A methionine juts from a loop of our target, a bacterial Roadblock/LAMTOR2 domain-containing protein, just ahead of a cluster of glutamates. We are going to follow a nanobody as it is reshaped against this surface. Every structure you meet is predicted, and every effect on binding is judged from those computed complexes, with nothing measured.

Here is the target: MIQDVNLIKEKFNKLMENDKTVESLILISKDGLPISSTLSMEEEEKIAALSASLVMLGERAIEDFKKGEFEEIFARGKEGYIFIYNISQNIALLGILNNEAKLGLIRLEFKNLVNDLKQIVGNL

And here is the starting nanobody: QLQLVESGGGLVQAGGSMRLSCAASRNVDFGLMGWHRQAPGKQRELVAKITKYGTSYADSVKGRFTISRDNTKNTVYLQMNSLKVEDTAVYYCAAPIAGSFQHYWGQGTQVTVSS

A model of the two together, with the target as the first chain:
């Protein structure tokens, strides 16, 4: 059931090695639990809770504005980006990126990662 | 509302083992439970945590400590092996409060490792 947590982390590390603008990746359950991440043990707990809150708000907004199924959240700060992608009904991916990220490339890279994660999470 | 009660602490010689227990007062299906410790003069630090997705440990205890859970008894355990003097601390169990960054905390149990 959870034997694939290491596989998820391997995929995170591979993406981060190939794209240095990706600072951190975390897979969360939407009830606020970290599943796998590249973050420290203390940071992942806080980030997982924040990510779940953002997903809940995004899902609510998409539903209330009748825009179909929730897919992603994007936030830009002066020093970088946060992307959140829906993986399944109960699971989401969050990525933290520096401000040198190229959004077109990031969207392609994350599309591939999201597809891989959906296959792995289907076994969770 | 939720009470957490630690037990199992005490005095142990370096190299020895000890098992801590944390009993919850209610039938709660915690997604996350953790053990923290606070040594004299230091800030409280997260030592181990457990969710339905697995366990995590601080580097200082990895390979020596094991967290586990018995959901039928609403109890979380910390098995501490190969104890060192620097493991001396008050050990607290914690559970997150739903919708908050705050935790329920137990009263703590003292672990003293003598050389």

Residues are numbered sequentially along each chain, with no antibody scheme. That methionine is the target's M41, and the binder's L46, K49 and S56 gather around it. The binder's K49 also forms a salt bridge with target E44, while its L32 and H103 meet target E45. Each variant is built on the running best, which for now is this starting design.

## Variant 1: K52I+Y57F

We begin in the binder's CDR2, where K52 grazes target D31 and L33, and Y57 grazes target M41. If K52I+Y57F goes ahead, the running best is predicted to remain by far the better binder. The variant finds no dependable position on the target. Such faint starting contacts don't explain so large a loss.

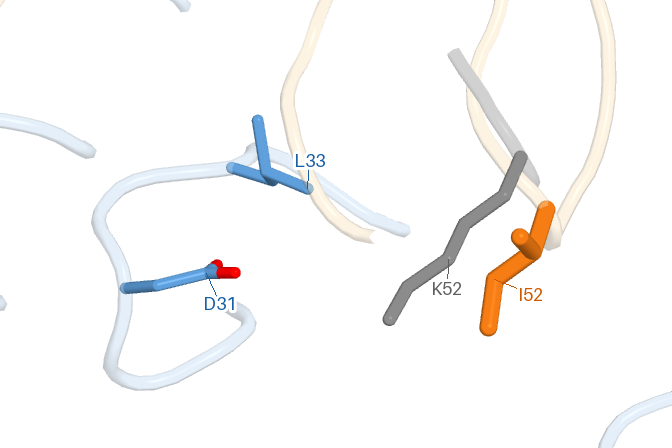
K52I beside target D31 and L33, with the old side chain gray, the new one orange and target residues blue. These views use one predicted model apiece and draw its polar contacts as dashes; some don't hold up in repeat predictions, and the text doesn't count them.

## Variant 2: S56Y+A58M

Still in CDR2, S56 rests against target M41, and A58 only just reaches it. With S56Y+A58M, the predicted association seems to deteriorate sharply. No reliable complex emerges. Two larger side chains may crowd the methionine, though we cannot separate their effects.

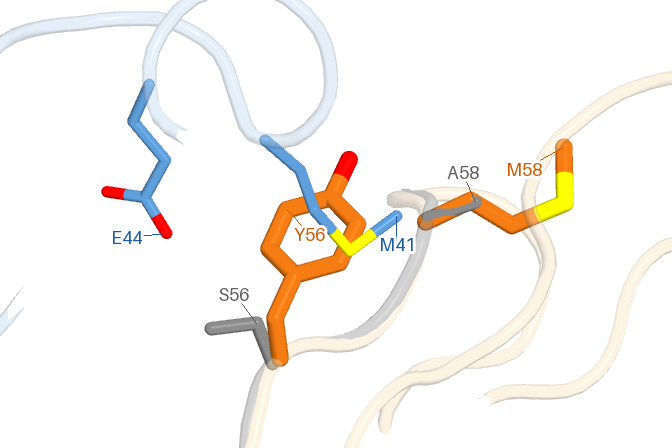
S56Y+A58M laid onto the earlier design's pose, near target M41 and E44.

## Variant 3: P96F+A98P

In CDR3, P96 brushes target E45, and A98 has no consistent partner. The prediction classifies P96F+A98P as affinity-enhancing. F96 now lies against the target helix at E45, K46 and A49, and P98 meets target G32 and A49. The binder's K52 also gains a salt bridge to target D31.

The ring plausibly covers the small alanine and the carbon stems of its charged neighbours, while the relocated proline may steady the loop. We carry both changes forward as the running best.

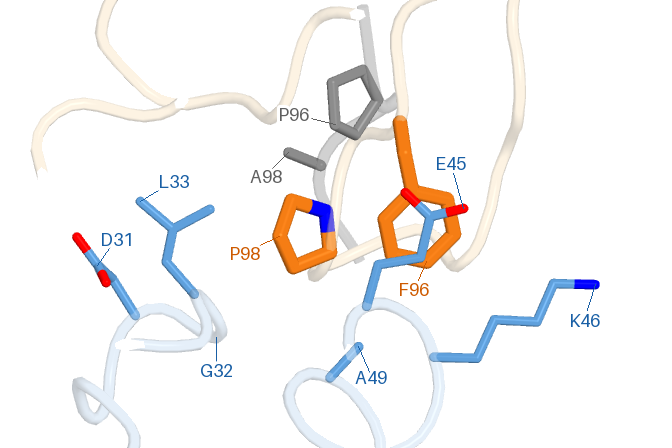
P96F+A98P with target D31, G32, L33, E45, K46 and A49.

## Variant 4: T51F+F96M

T51, in CDR2, skims target L33 and P34, while F96 covers target E45, K46 and A49. So, T51F+F96M versus the running best: the variant is predicted to bind far more weakly. Its placement is uncertain. A flexible methionine may be a poor substitute for a flat ring, or the new phenylalanine may lack room.

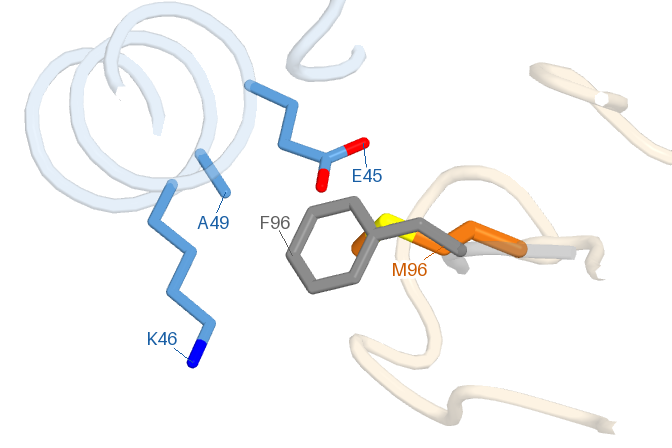
F96M laid onto the earlier design's pose, by target E45, K46 and A49.

## Variant 5: P98W+F101V

Both of these CDR3 residues touch target A49, with P98 also reaching target G32, and F101 target L50. Against the running best, P98W+F101V is predicted to leave us a much poorer binder. There is no trustworthy pose to inspect, but tryptophan could be too bulky for the proline's place, and valine offers the helix less surface.

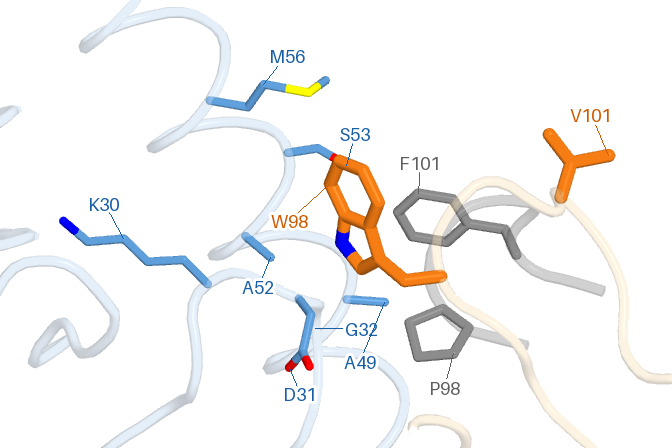
P98W+F101V among target D31, G32, A49 and S53.

## Variant 6: K49H+F96Y

In CDR2, K49 lies along target M41 and E44, hydrogen-bonding to the methionine's backbone and pairing with the glutamate's charge. F96 sits on the target helix. On this prediction, K49H+F96Y would make binding weaker.

H49 hydrogen-bonds to target E44 and E45, without the salt bridge or the M41 contacts. Y96 moves to target G32 and L33 and bonds to the backbone of D31, as does the binder's G99. The binder's K52 loses its salt bridge too. The new hydrogen bonds apparently don't repay the lost charge pairs and helix packing.

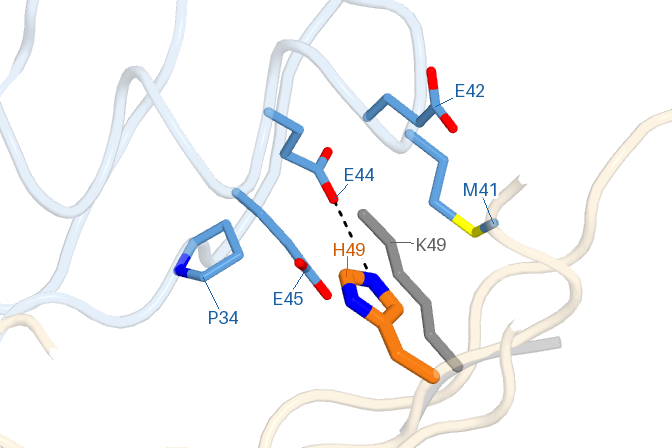
K49H with target P34, M41, E42, E44 and E45.

## Variant 7: F96D+P98H

Back in CDR3, F96 and P98 share target A49, with the ring also against target E45 and K46. If F96D+P98H goes ahead, the running best is expected to outperform it by a wide margin. No convincing arrangement is found. Aspartate would put a negative charge near target E45, and both changes make a nonpolar contact more polar, which may explain the loss.

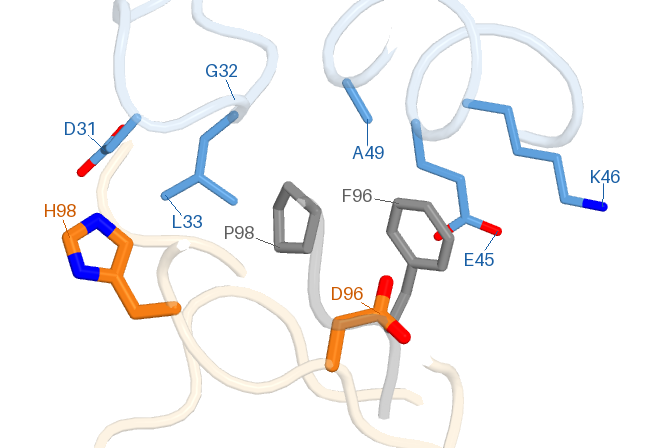
F96D+P98H laid onto the earlier design's pose, near target G32, E45, K46 and A49.

## Variant 8: P98A+F101L

Here P98, which touches target G32 and A49, returns to alanine, and F101, on target A49 and L50, becomes leucine. With P98A+F101L, the modelled association seems to deteriorate. A98 keeps only target G32, and L101 only target A49. Thinner coverage of the helix is a likely cause, perhaps with a looser loop, but neither change can be blamed alone.

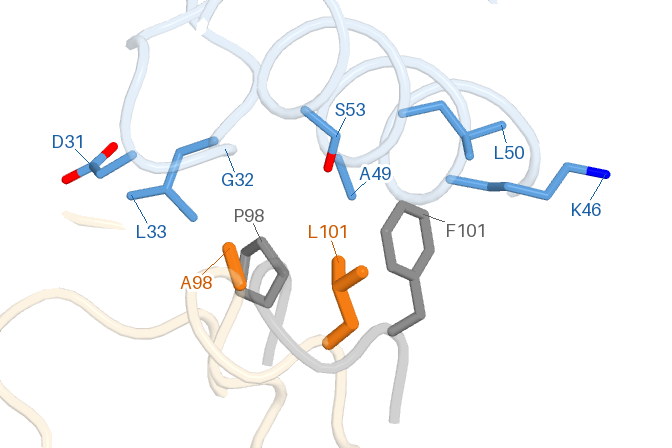
P98A+F101L beside target G32, A49 and L50.

## Variant 9: Y53R+F101T

The binder's Y53, in CDR2, lies across the target's strand residues S29, L33 and I35, while F101 meets target A49 and L50. The prediction classifies Y53R+F101T as strongly affinity-reducing. The nanobody can no longer be placed with confidence. Swapping two rings for polar side chains probably weakens two largely nonpolar contacts at once.

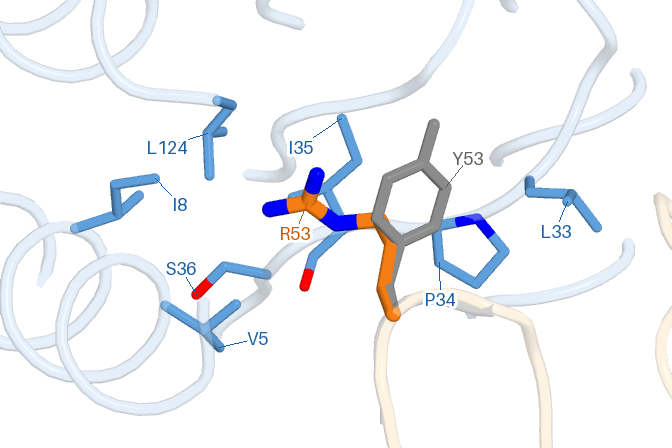
Y53R laid onto the earlier design's pose, near target V5, L33, P34 and I35.

## Variant 10: S56E+F101W

S56 sits against target M41, and F101 against target A49 and L50. So, S56E+F101W versus the running best: the variant is computed to bind more weakly. Both new residues keep those partners, but E56 brings its negative charge close to target E44, and the binder's P98 loses target A49. Repulsion is one plausible cost, and the larger ring may also nudge CDR3.

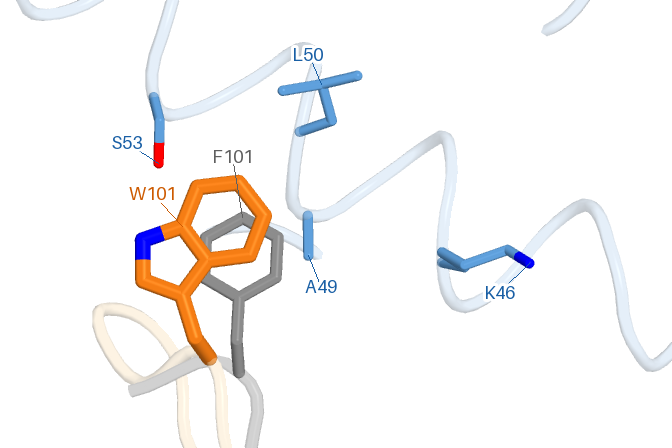
F101W with target K46, A49, L50 and S53.

## Variant 11: K52F+Y53T

These CDR2 neighbours both touch target L33. K52 also pairs with target D31, and Y53 reaches target S29 and I35. Against the running best, K52F+Y53T is predicted to give a far poorer binder. Its binding geometry is unresolved. Phenylalanine cannot make the salt bridge, and threonine is probably too short to span the tyrosine's patch.

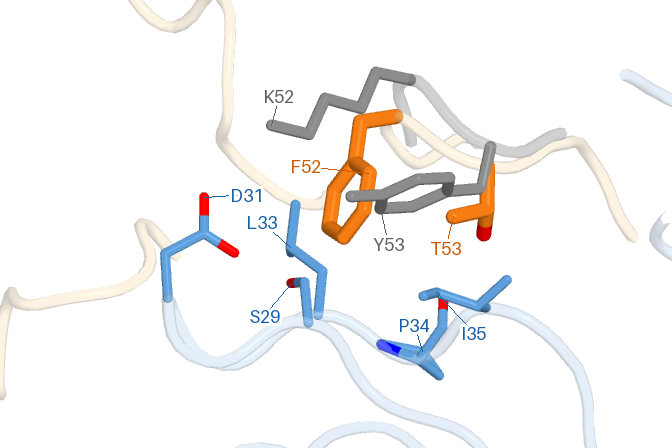
K52F+Y53T laid onto the earlier design's pose, by target S29, D31, L33 and I35.

## Variant 12: S56R+H103R

S56 contacts target M41 from CDR2, and H103 hydrogen-bonds to target E45 from CDR3. On this prediction, S56R+H103R would make binding stronger.

R56 keeps target M41, lies along target E44 in a salt bridge, and hydrogen-bonds to the backbone of target L39. R103 forms a salt bridge with target E45. Long, positive side chains seem well suited to this acidic stretch, offering a stem for packing and a charged tip. Both changes join the running best.

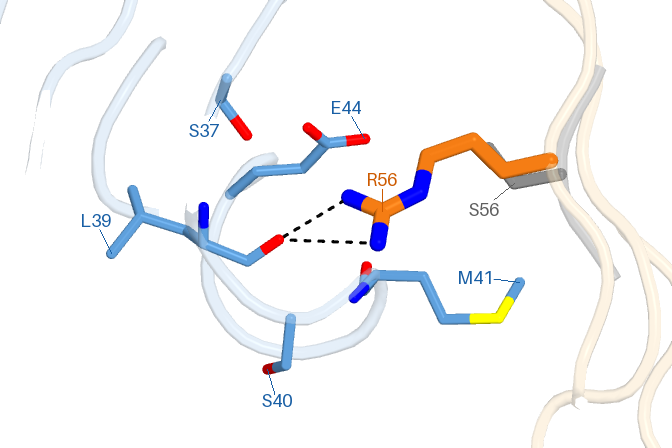
S56R among target S37, L39, S40, M41 and E44.

## Variant 13: L32T+F101I

In the running best, CDR1's L32 leans on target P34, and F101 on target A49 and L50. If L32T+F101I goes ahead, the running best is predicted to be roughly matched.

T32 contacts target E45, and the binder's K49 gains a salt bridge to that glutamate, while I101 hardly reaches target A49. Gains may be offsetting a loss, and the ring at 101 appears dispensable in this setting. We keep the running best as it is.

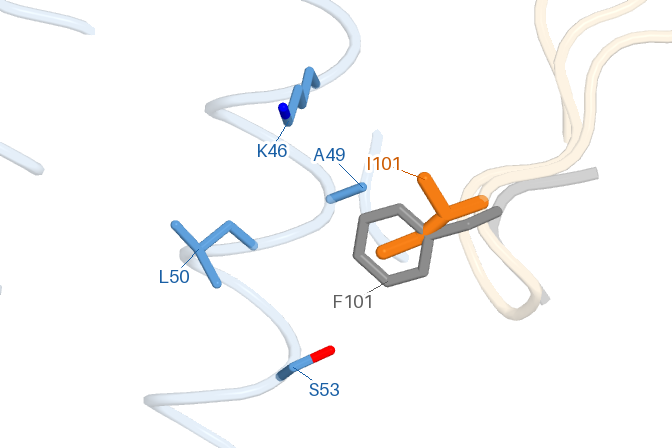
F101I beside target K46, A49, L50 and S53.

## Variant 14: L32W+R103H

L32 touches target P34, and R103 pairs with target E45. With L32W+R103H, the computed association seems to deteriorate severely. No credible docking results. A mostly neutral histidine would give up the salt bridge, and tryptophan may be too large for binder position 32.

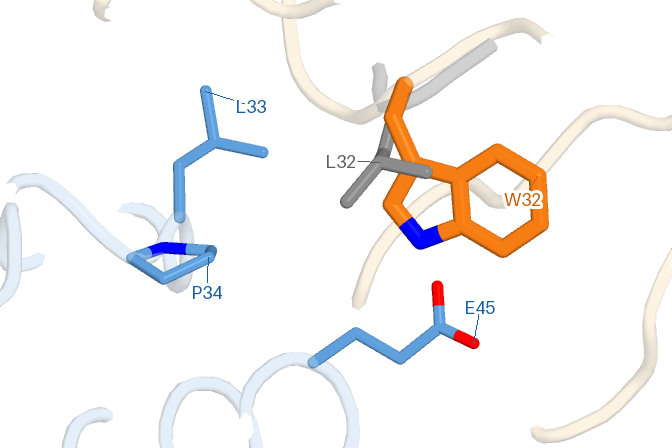
L32W laid onto the earlier design's pose, near target L33, P34 and E45.

## Variant 15: R56S+F101Y

R56 engages target L39, M41 and E44, while F101 covers target A49 and L50. The prediction classifies R56S+F101Y as greatly affinity-reducing. S56 retains only target M41, and Y101 only target A49. Losing the arginine's salt bridge and backbone bond probably matters, and the tyrosine's hydroxyl may sit poorly on a nonpolar patch.

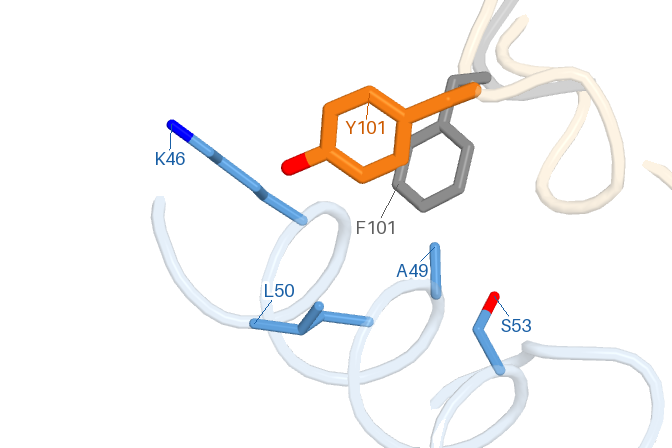
F101Y with target K46, A49, L50 and S53.

## Variant 16: Y53S+F101S

Y53 spans target S29, L33 and I35, and F101 rests on the target helix. So, Y53S+F101S versus the running best: the variant is expected to bind much more weakly. No well-defined complex appears. Two small, polar serines would presumably leave both patches uncovered, though we can't say which costs more.

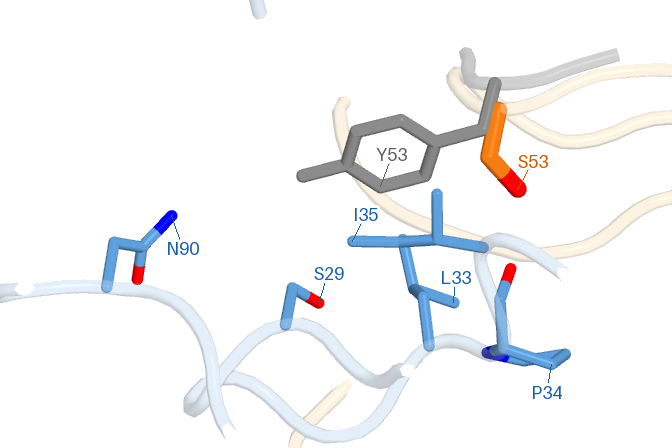
Y53S laid onto the earlier design's pose, by target S29, L33, P34 and I35.

## Variant 17: F30N+L32V

In CDR1, F30 makes glancing contact with target L33, and L32 sits against target P34. Against the running best, F30N+L32V is predicted to leave us a better binder.

N30 now contacts target D31, and V32 target E45. A polar amide may suit the aspartate's surroundings better than an underused ring. Valine finds the same partner that the similarly shaped threonine does, suggesting that a compact, branched residue fits here. We take both changes into the running best.

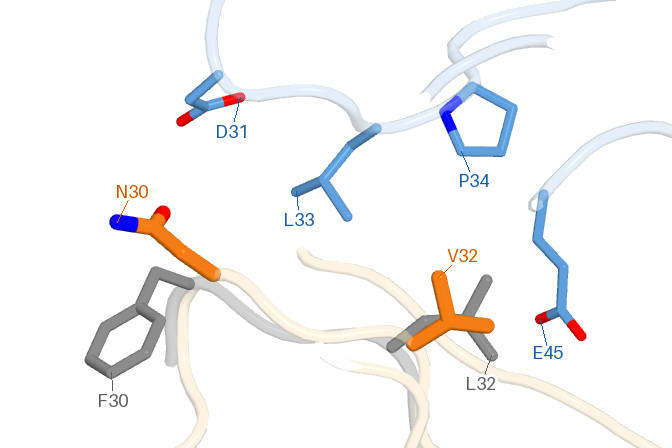
F30N+L32V with target D31, L33, P34 and E45.

## Variant 18: T51N+R56V

In CDR2, T51 lightly touches target L33 and P34. R56 holds target L39, M41 and E44, although it is also near the target's positive K9. On this prediction, T51N+R56V would make binding far weaker.

V56 keeps only target M41. N51 adds a hydrogen bond to the backbone of target P34, and the binder's K49 gains a salt bridge to target E45. These apparently cannot replace what the arginine provides, even with a like charge beside it.

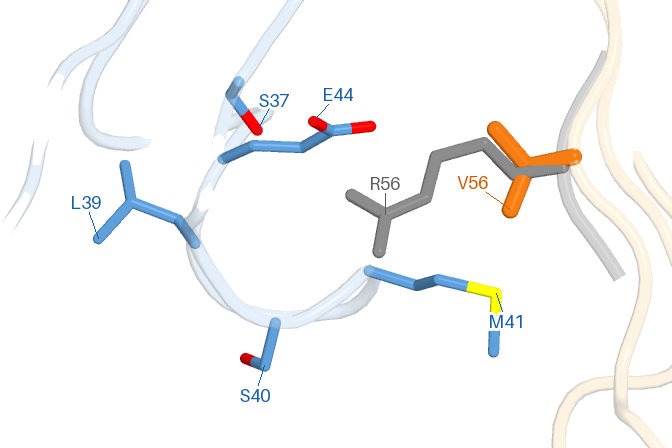
R56V among target S37, L39, S40, M41 and E44.

## What this target wants

The best design overall is variant 17, carrying F30N+L32V+S56R+P96F+A98P+H103R. It is predicted to bind far better than the start, with a confidently modelled interface.

Here is its sequence: QLQLVESGGGLVQAGGSMRLSCAASRNVDNGVMGWHRQAPGKQRELVAKITKYGTRYADSVKGRFTISRDNTKNTVYLQMNSLKVEDTAVYYCAAFIPGSFQRYWGQGTQVTVSS

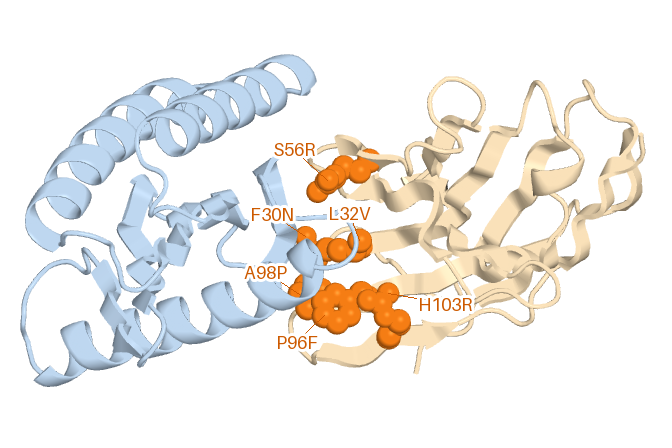
The whole final complex, with the target pale blue, the binder pale orange and side chains that differ from the start as orange spheres.

Because the changes come in pairs, what we conclude about any single position is an inference. The predictions favor long, positive binder side chains facing the target's acids: K49 and R56 at target E44, K52 at target D31, and R103 at target E45. The binder's K49 and R56 also lie against target M41 and bond to the backbone of its loop.

They also favor broad nonpolar contact, with the binder's Y53 on the target's strand residues, and its F96 and P98 against the helix around target A49. Phenylalanine is the safest choice at binder position 101, although isoleucine holds level when paired with L32T. In CDR1, they prefer polar N30 together with compact V32.

What they disfavor is an acidic residue at binder position 56 or 96, a short replacement for R56, a very bulky one at 32 or 98, and trading away the Y53 ring along with another contact. Above all, they favor keeping the salt bridges and the packing together, since variants that give these up while adding hydrogen bonds elsewhere are predicted to bind more weakly.